# Side-chain changes in a minibinder

The target is the anaerobic ribonucleoside-triphosphate reductase-activating protein of Escherichia coli O157:H7.

Target sequence: MNYHQYYPVDIVNGPGTRCTLFVSGCVHECPGCYNKSTWRVNSGQPFTKAMEDQIINDLNDTRIKRQGISLSGGDPLHPQNVPDILKLVQRIRAECPGKDIWVWTGYKLDELNAAQMQVVDLINVLVDGKFVQDLKDPSLIWRGSSNQVVHHLR

Starting binder: SLEEYREAVEEFIELLKELGMEEYVEIFLELMEVYDAEIVRLIYKSLAHKVDNTGMLTEEEKKILLKKLDRIIEDAKQ

Backbone model:
Amino acid sequence: MNYHQYYPVDIVNGPGTRCTLFVSGCVHECPGCYNKSTWRVNSGQPFTKAMEDQIINDLNDTRIKRQGISLSGGDPLHPQNVPDILKLVQRIRAECPGKDIWVWTGYKLDELNAAQMQVVDLINVLVDGKFVQDLKDPSLIWRGSSNQVVHHLR
Amino acid sequence: SLEEYREAVEEFIELLKELGMEEYVEIFLELMEVYDAEIVRLIYKSLAHKVDNTGMLTEEEKKILLKKLDRIIEDAKQ
């Protein structure tokens, strides 16, 4: 998997203070999408073991407590991203107790396959649905358009 | 100094309340205990993008808010 950006401290992509990872790769190709450069799965930079280790270390850093991690960008549930995302989420559950996991996806919860649902079964919040330019609403919290839903799973 | 830093954060918290940005207040209450210019700069980067894209603040309000964030960063260096 590739990623475009990692924010070790972020306060705007979910509640509290967070780590935020923007992955590459999106099959949705939404008109008006904020960052079309994230659509290609080979864009950005490789998600290495070193990057994964940095995320774990940042989530456990006591200098500033993170509430959890936000996974967004392209689509974390893109089939090519799922293996790396599942491994990351499993590791966070094992090594970062008490940290929540938020995922943004253009898929709808009811259309996810078994592999994607393995990720969803380990996260706290799924924000599902494609960004729709005609439904854009800047006053919405943690979603860009009114068709998207914030699912508090656990 | 730590005192100057905490005072700057307290002033910023009051501004957040005045601007109706109460969702960030607890974050900045925790930040009083951090006193680290690098961490404050990362939070600045995160919040500045949100502020620039909000339709809820006037340009003057955005300017005042970002100026107070700059003050917190400067006080964290000392």

All structures and binding outcomes here are computed predictions; none has been measured.

## Tyr24Met

Problem: Is the binder's Tyr24Met variant predicted to strengthen or weaken binding?

Solution: Predicted to weaken it. Tyr24, on helix 2, rests against target Ile11, while methionine yields no reliable bound model. A flexible chain may replace a broad ring poorly. The starting binder remains the baseline, the best design so far.

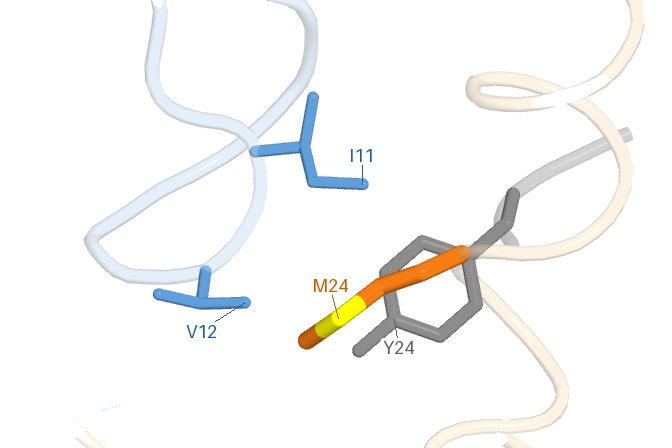
Tyr24Met, with the old side chain gray, the new one orange, and target Ile11 and Val12 blue. Only one of the repeated predictions is pictured each time, with dashes for its possible hydrogen bonds; some don't hold up in repeat predictions, and the text doesn't count them.

## Leu42Ala and Ile43Phe

Problem: Rate Leu42Ala with Ile43Phe: helps, hurts, or neutral?

Solution: Predicted to hurt. The original helix 3 residues cover target Pro8, Val9 and Ile11, a hydrophobic patch. The variant cannot be placed confidently, perhaps because phenylalanine is too bulky. The baseline stays.

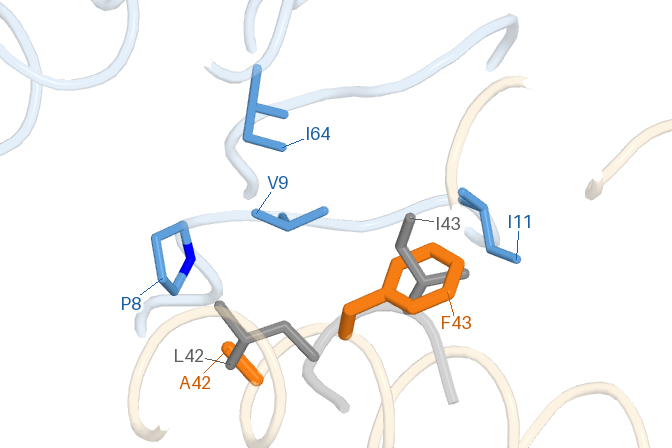
Leu42Ala and Ile43Phe beside target Pro8, Val9, Ile11 and Ile64.

## Leu42Ala and Asn53Arg

Problem: True or false: relative to the baseline, Leu42Ala with Asn53Arg would favor binding.

Solution: True, by a large predicted margin. Ala42 keeps target Val9 but releases Pro8. Farther along helix 3, Asn53 has no steady partner, whereas the longer Arg53 hydrogen-bonds to target Asn13 and lies against Phe22, Tyr34 and Asn35. Neither change earns sole credit; both enter the baseline.

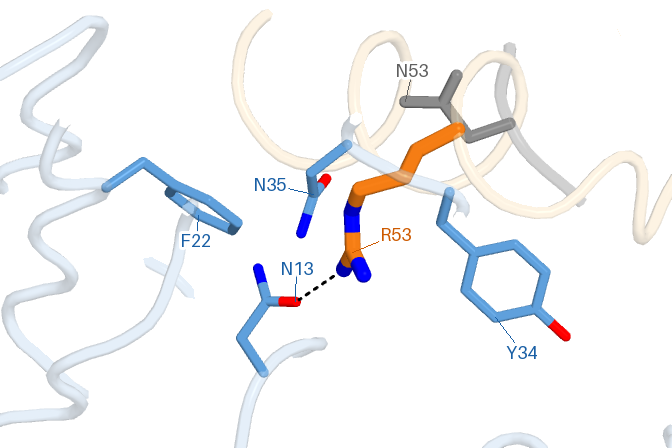
Asn53Arg with target Asn13, Phe22, Tyr34 and Asn35, the old binder overlaid on the new pose.

## Lys45Glu and Lys77Glu

Problem: Are Lys45Glu and Lys77Glu together predicted to strengthen or weaken binding?

Solution: Predicted to weaken it greatly. Lys45 on helix 3 touches target Tyr7; Lys77 on helix 4 has no steady contact. Reversing both charges leaves no dependable pose, for reasons the contacts do not reveal. The pair is dropped.

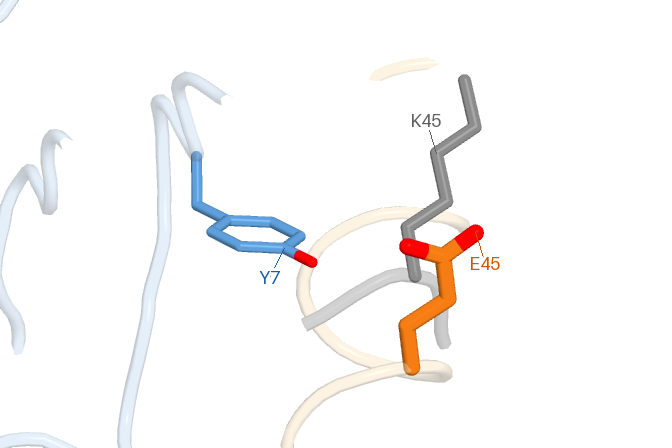
Lys45Glu beside target Tyr7.

## Ile27Thr and Ile43Leu

Problem: Does Ile27Thr with Ile43Leu help, hurt, or make no difference?

Solution: Predicted binding stays about the same. On helix 2, the smaller Thr27 keeps target Ile11 and Gly16 but loses Thr17. Binder Leu43 settles against target Val9, Asp10 and Ile11, a stretch isoleucine only grazes. Gains and losses may cancel, and the baseline stands.

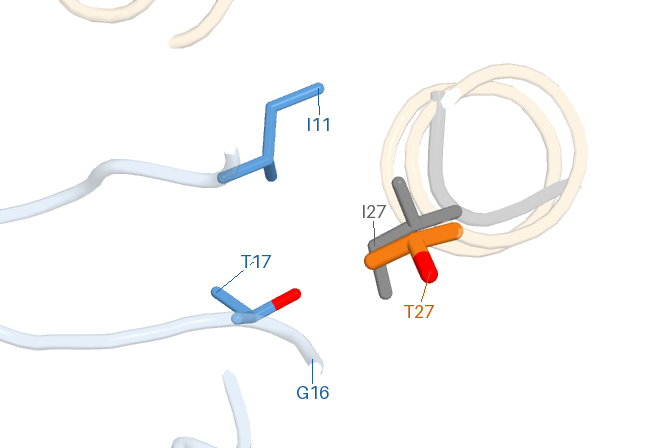
Ile27Thr beside target Ile11, Gly16 and Thr17.

## Ala42Gln and Lys45Ala

Problem: True or false: Ala42Gln with Lys45Ala would favor binding.

Solution: False; predicted binding suffers badly. No trustworthy complex emerges. Polar glutamine may crowd target Val9 where alanine fits, and shortening binder residue 45 may sacrifice contact with target Tyr7. Neither change is kept.

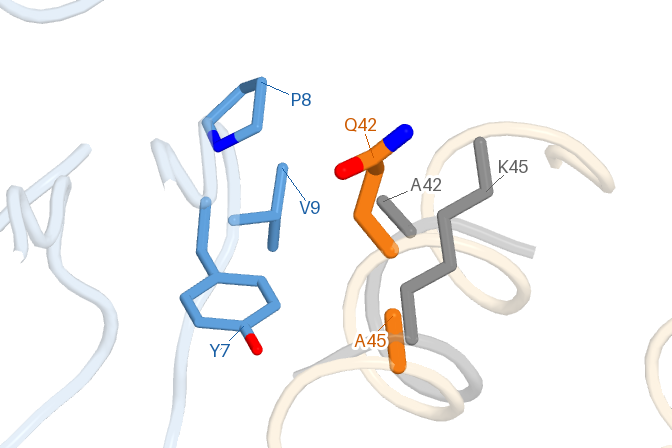
Ala42Gln and Lys45Ala near target Tyr7, Pro8 and Val9.

## Lys45Glu and Lys50His

Problem: Should Lys45Glu with Lys50His strengthen or weaken binding?

Solution: Predicted to weaken it. Glu45 still touches target Tyr7. His50, on helix 3, stays against target Val12 but lacks lysine's hydrogen bond to its backbone. That loss, or packing lost elsewhere, may matter in this setting. The baseline holds.

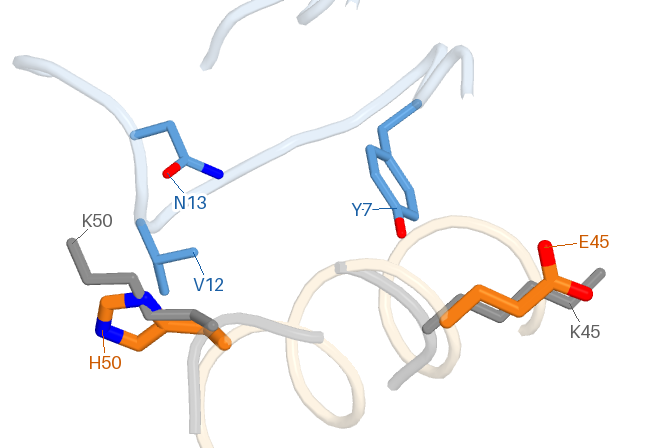
Lys45Glu and Lys50His with target Tyr7, Val12 and Asn13.

## Lys50Gln

Problem: Rate Lys50Gln: helps, hurts, or neutral?

Solution: Predicted to hurt severely. Lys50 both touches target Val12 and hydrogen-bonds to its backbone; with glutamine, the binder's placement becomes uncertain. The shorter, neutral amide apparently substitutes poorly, so lysine stays.

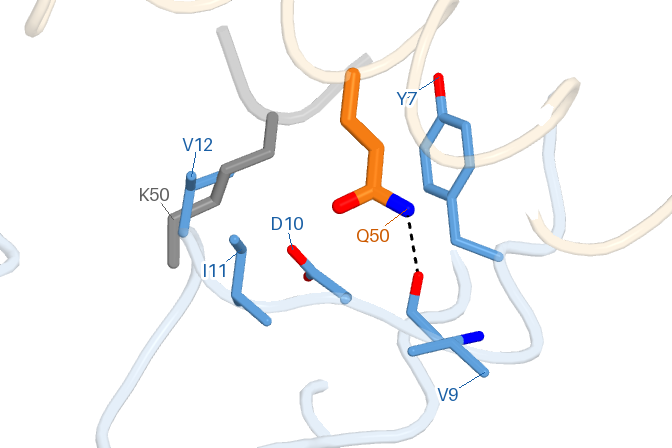
Lys50Gln near target Asp10, Ile11 and Val12, the old binder overlaid on the new pose.

## Leu31Ile

Problem: True or false: Leu31Ile would favor binding.

Solution: False; it is predicted to disfavor binding strongly. Leu31 on helix 2 meets target Thr17, and its isomer gives no reliable pose. Branching nearer the backbone may disturb the helix or its packing. Leucine remains.

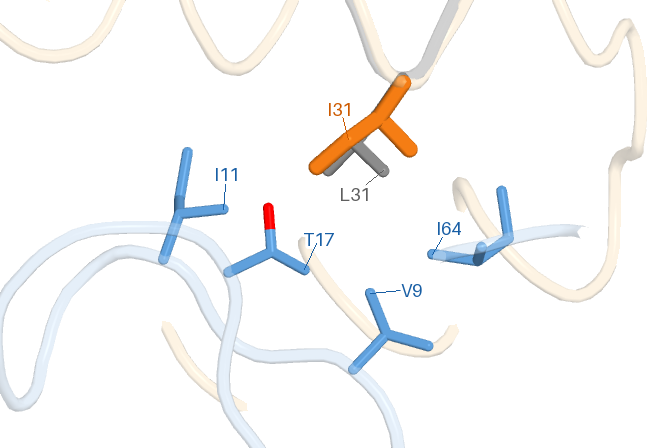
Leu31Ile among target Val9, Ile11, Thr17 and Ile64.

## Arg53Val

Problem: Is Arg53Val predicted to strengthen or weaken binding?

Solution: Neither; predicted binding stays about the same. Valine retains target Tyr34 but loses Phe22, Asn35 and the hydrogen bond to Asn13. Arginine's wider network thus seems dispensable, although it remains in the baseline.

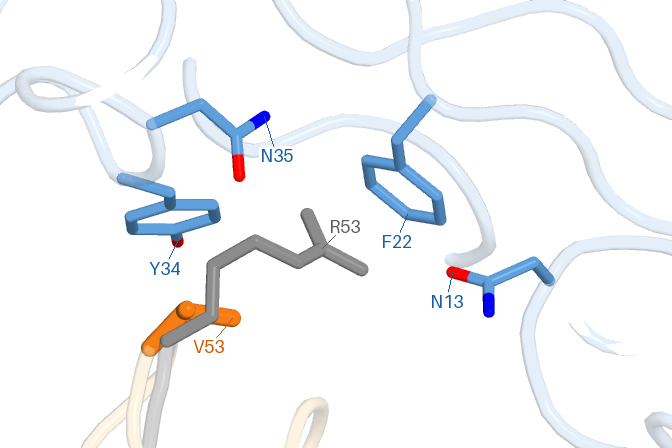
Arg53Val with target Asn13, Phe22, Tyr34 and Asn35.

## Lys45Glu, Arg53Glu and Arg71Glu

Problem: Rate Lys45Glu, Arg53Glu and Arg71Glu together: helpful, harmful, or neutral?

Solution: Predicted to be neutral. Glu45 keeps target Tyr7, Glu53 touches target Tyr34 and hydrogen-bonds to Asn35, and binder position 71 on helix 4 stays unengaged. Positive charge appears inessential at these positions. The baseline is unchanged.

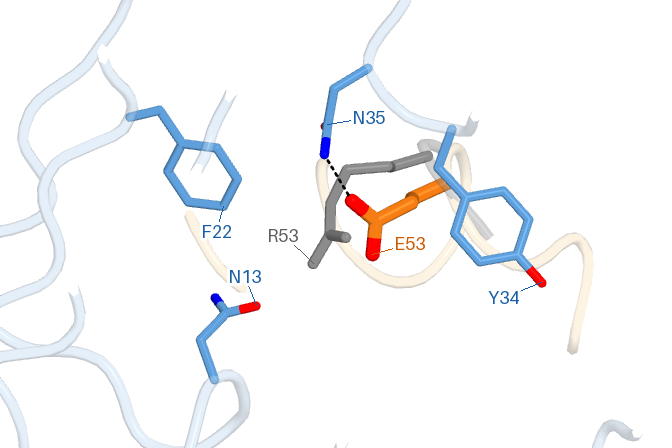
Arg53Glu with target Asn13, Phe22, Tyr34 and Asn35.

## Ile13Ala and Lys45Glu

Problem: True or false: Ile13Ala with Lys45Glu would favor binding.

Solution: True, according to the prediction. Binder position 13, on helix 1, has no steady target contact before or after, and Glu45 meets target Tyr7 as lysine does. The contacts do not explain the gain. Both changes carry forward.

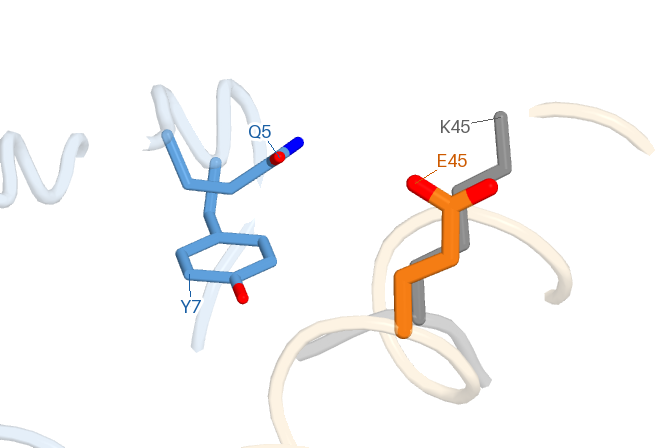
Lys45Glu beside target Gln5 and Tyr7.

## Lys50His

Problem: On this baseline, should Lys50His strengthen or weaken binding?

Solution: Predicted to strengthen it, so it is kept. Histidine again holds target Val12 without the backbone hydrogen bond. Binder Ile43 gains target Val9, and binder Ser46 moves a hydrogen bond from target Asp10 to the Val9 backbone, perhaps seating the helix better. Only Ile13Ala separates this design from the earlier Lys45Glu and Lys50His variant, suggesting that a residue outside the interface can influence the fit.

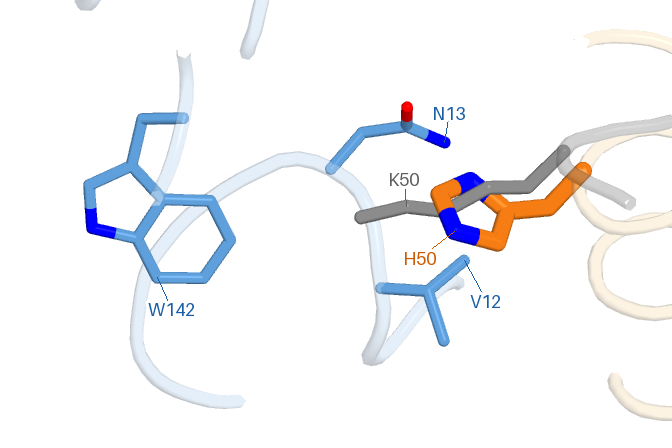
Lys50His with target Val12, Asn13 and Trp142.

## Ile39Trp, His49Ser and His50Ile

Problem: Do Ile39Trp, His49Ser and His50Ile together help, hurt, or do neither?

Solution: Predicted to hurt greatly. Along helix 3, Ile39 covers target Val9 and Ile64, His49 meets target Tyr7 and Phe22, and His50 touches target Val12. The variant has no convincing pose. Tryptophan's bulk or the loss of either ring could be responsible; all three changes are dropped.

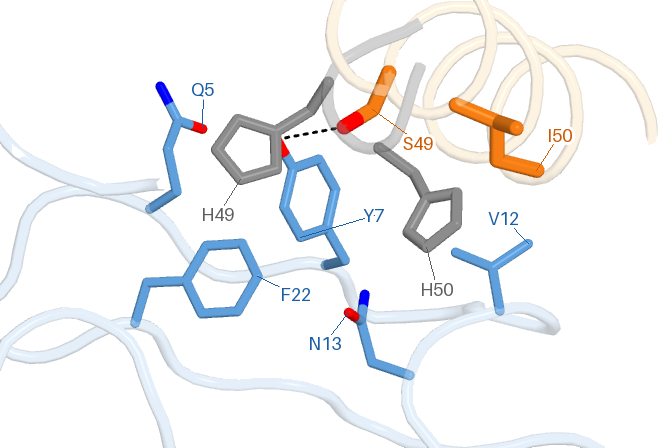
His49Ser and His50Ile near target Tyr7, Val12 and Phe22.

## Ile43Leu

Problem: True or false: Ile43Leu alone would favor binding.

Solution: True; predicted binding improves. Leucine keeps target Ile11 and gives up Val9, while binder Phe28 loses target Ile11. Those losses hardly explain a gain, but leucine's greater preference for helices might. Leu43 joins the baseline.

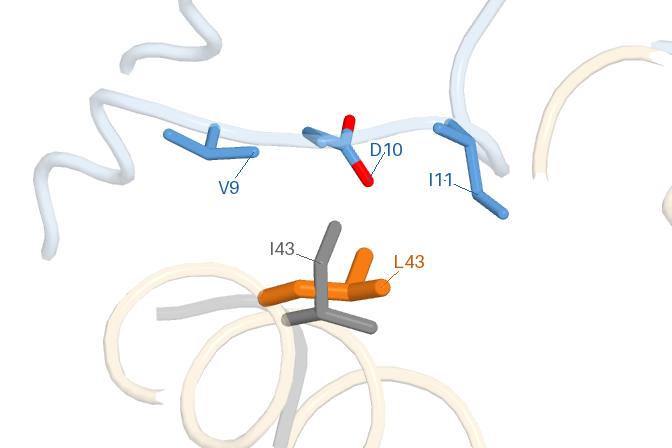
Ile43Leu beside target Val9, Asp10 and Ile11.

## Leu31Tyr, His50Val and Arg53Leu

Problem: Are Leu31Tyr, His50Val and Arg53Leu together predicted to strengthen or weaken binding?

Solution: Predicted to weaken it sharply. In the baseline, Leu31 now sits against target Val9 and Ile64, His50 meets target Val12, and Arg53 hydrogen-bonds to target Asn13 and Asn35. The variant cannot be positioned reliably. Tyrosine may overfill its site, though no change is isolated. The baseline stays.

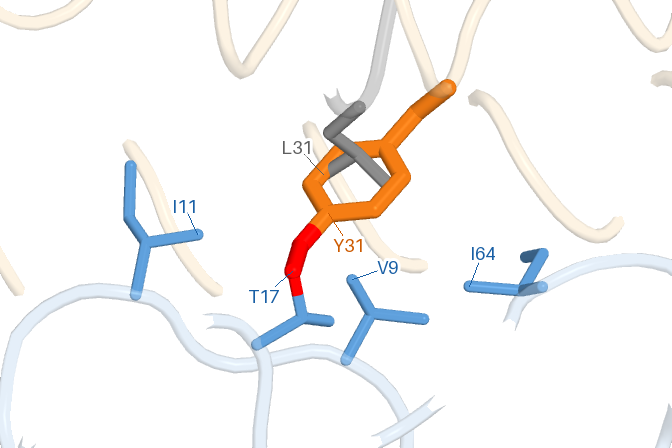
Leu31Tyr among target Val9, Ile11, Thr17 and Ile64.

## Glu4Leu, Ile27Thr and Lys77Glu

Problem: Rate Glu4Leu with Ile27Thr and Lys77Glu: helps, hurts, or neutral?

Solution: Predicted to help slightly. Thr27 preserves contact with target Ile11 and Gly16, while binder positions 4 (helix 1) and 77 have no steady partners. Binder Phe28 regains target Ile11 and binder Leu47 gains target Val12, suggesting subtle repacking. All three changes are kept, with none singled out.

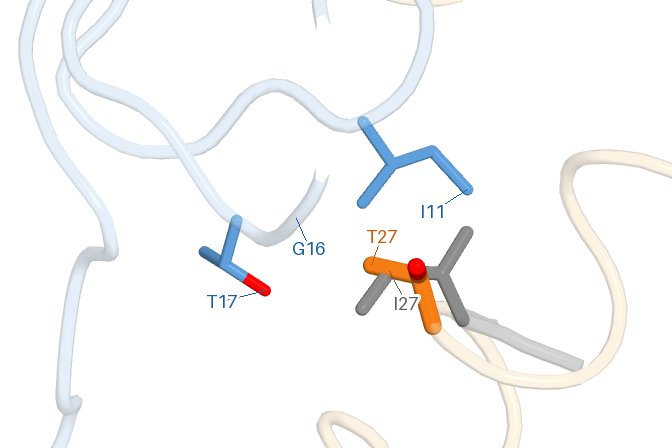
Ile27Thr near target Ile11, Gly16 and Thr17.

## His50Met and Thr54Trp

Problem: True or false: His50Met with Thr54Trp would favor binding.

Solution: False; predicted binding is far worse. Binder residue 50 leaves target Val12 for Phe22 and Trp39. Residue 54, also on helix 3, leaves target Tyr34 for Trp104, Trp142 and Arg143. Such different partners suggest a shift into a poorer orientation. Neither change is kept.

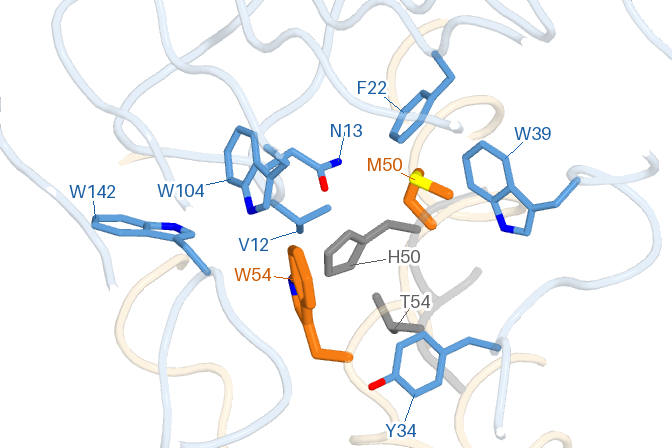
His50Met and Thr54Trp with target Val12, Phe22, Tyr34, Trp39, Trp104 and Trp142, the old binder overlaid on the new pose.

## What the predictions favor

The best design carries Glu4Leu, Ile13Ala, Ile27Thr, Leu42Ala, Ile43Leu, Lys45Glu, Lys50His, Asn53Arg and Lys77Glu. Its interface is modelled confidently, and its predicted binding is far better than the starting binder's.

Final sequence: SLELYREAVEEFAELLKELGMEEYVETFLELMEVYDAEIVRALYESLAHHVDRTGMLTEEEKKILLKKLDRIIEDAEQ

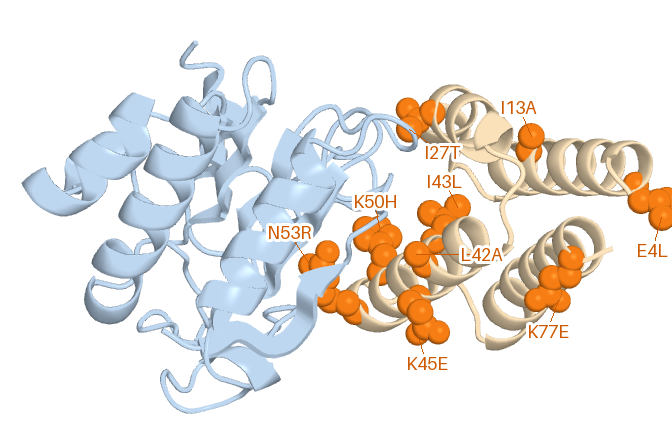
The final complex, with the target pale blue, the binder pale orange, and side chains differing from the start as orange spheres.

The predictions favor closely fitted, mostly nonpolar cover for target Val9, Ile11 and Val12. Binder helix 2 supplies aromatic Tyr24 and Phe28, compact Thr27, and Leu31. Helix 3 adds Ile39, small Ala42, Leu43 and Leu47, with Ser46 hydrogen-bonding to the target backbone. Histidine is preferred at binder position 50 once Ala13 and Glu45 are present.

Around this center, binder His49 lies against target Tyr7 and Phe22, and binder Asp36 forms a salt bridge with target Arg63. Binder position 45 reaches target Tyr7 with a long side chain of either charge, while position 53 reaches target Tyr34 with arginine, valine or glutamate.

In the binder, the predictions disfavor methionine at 24, isoleucine at 31 and glutamine at 50. They also argue against large aromatics at 31, 39, 43 and 54, though less firmly, since each appears only alongside other changes.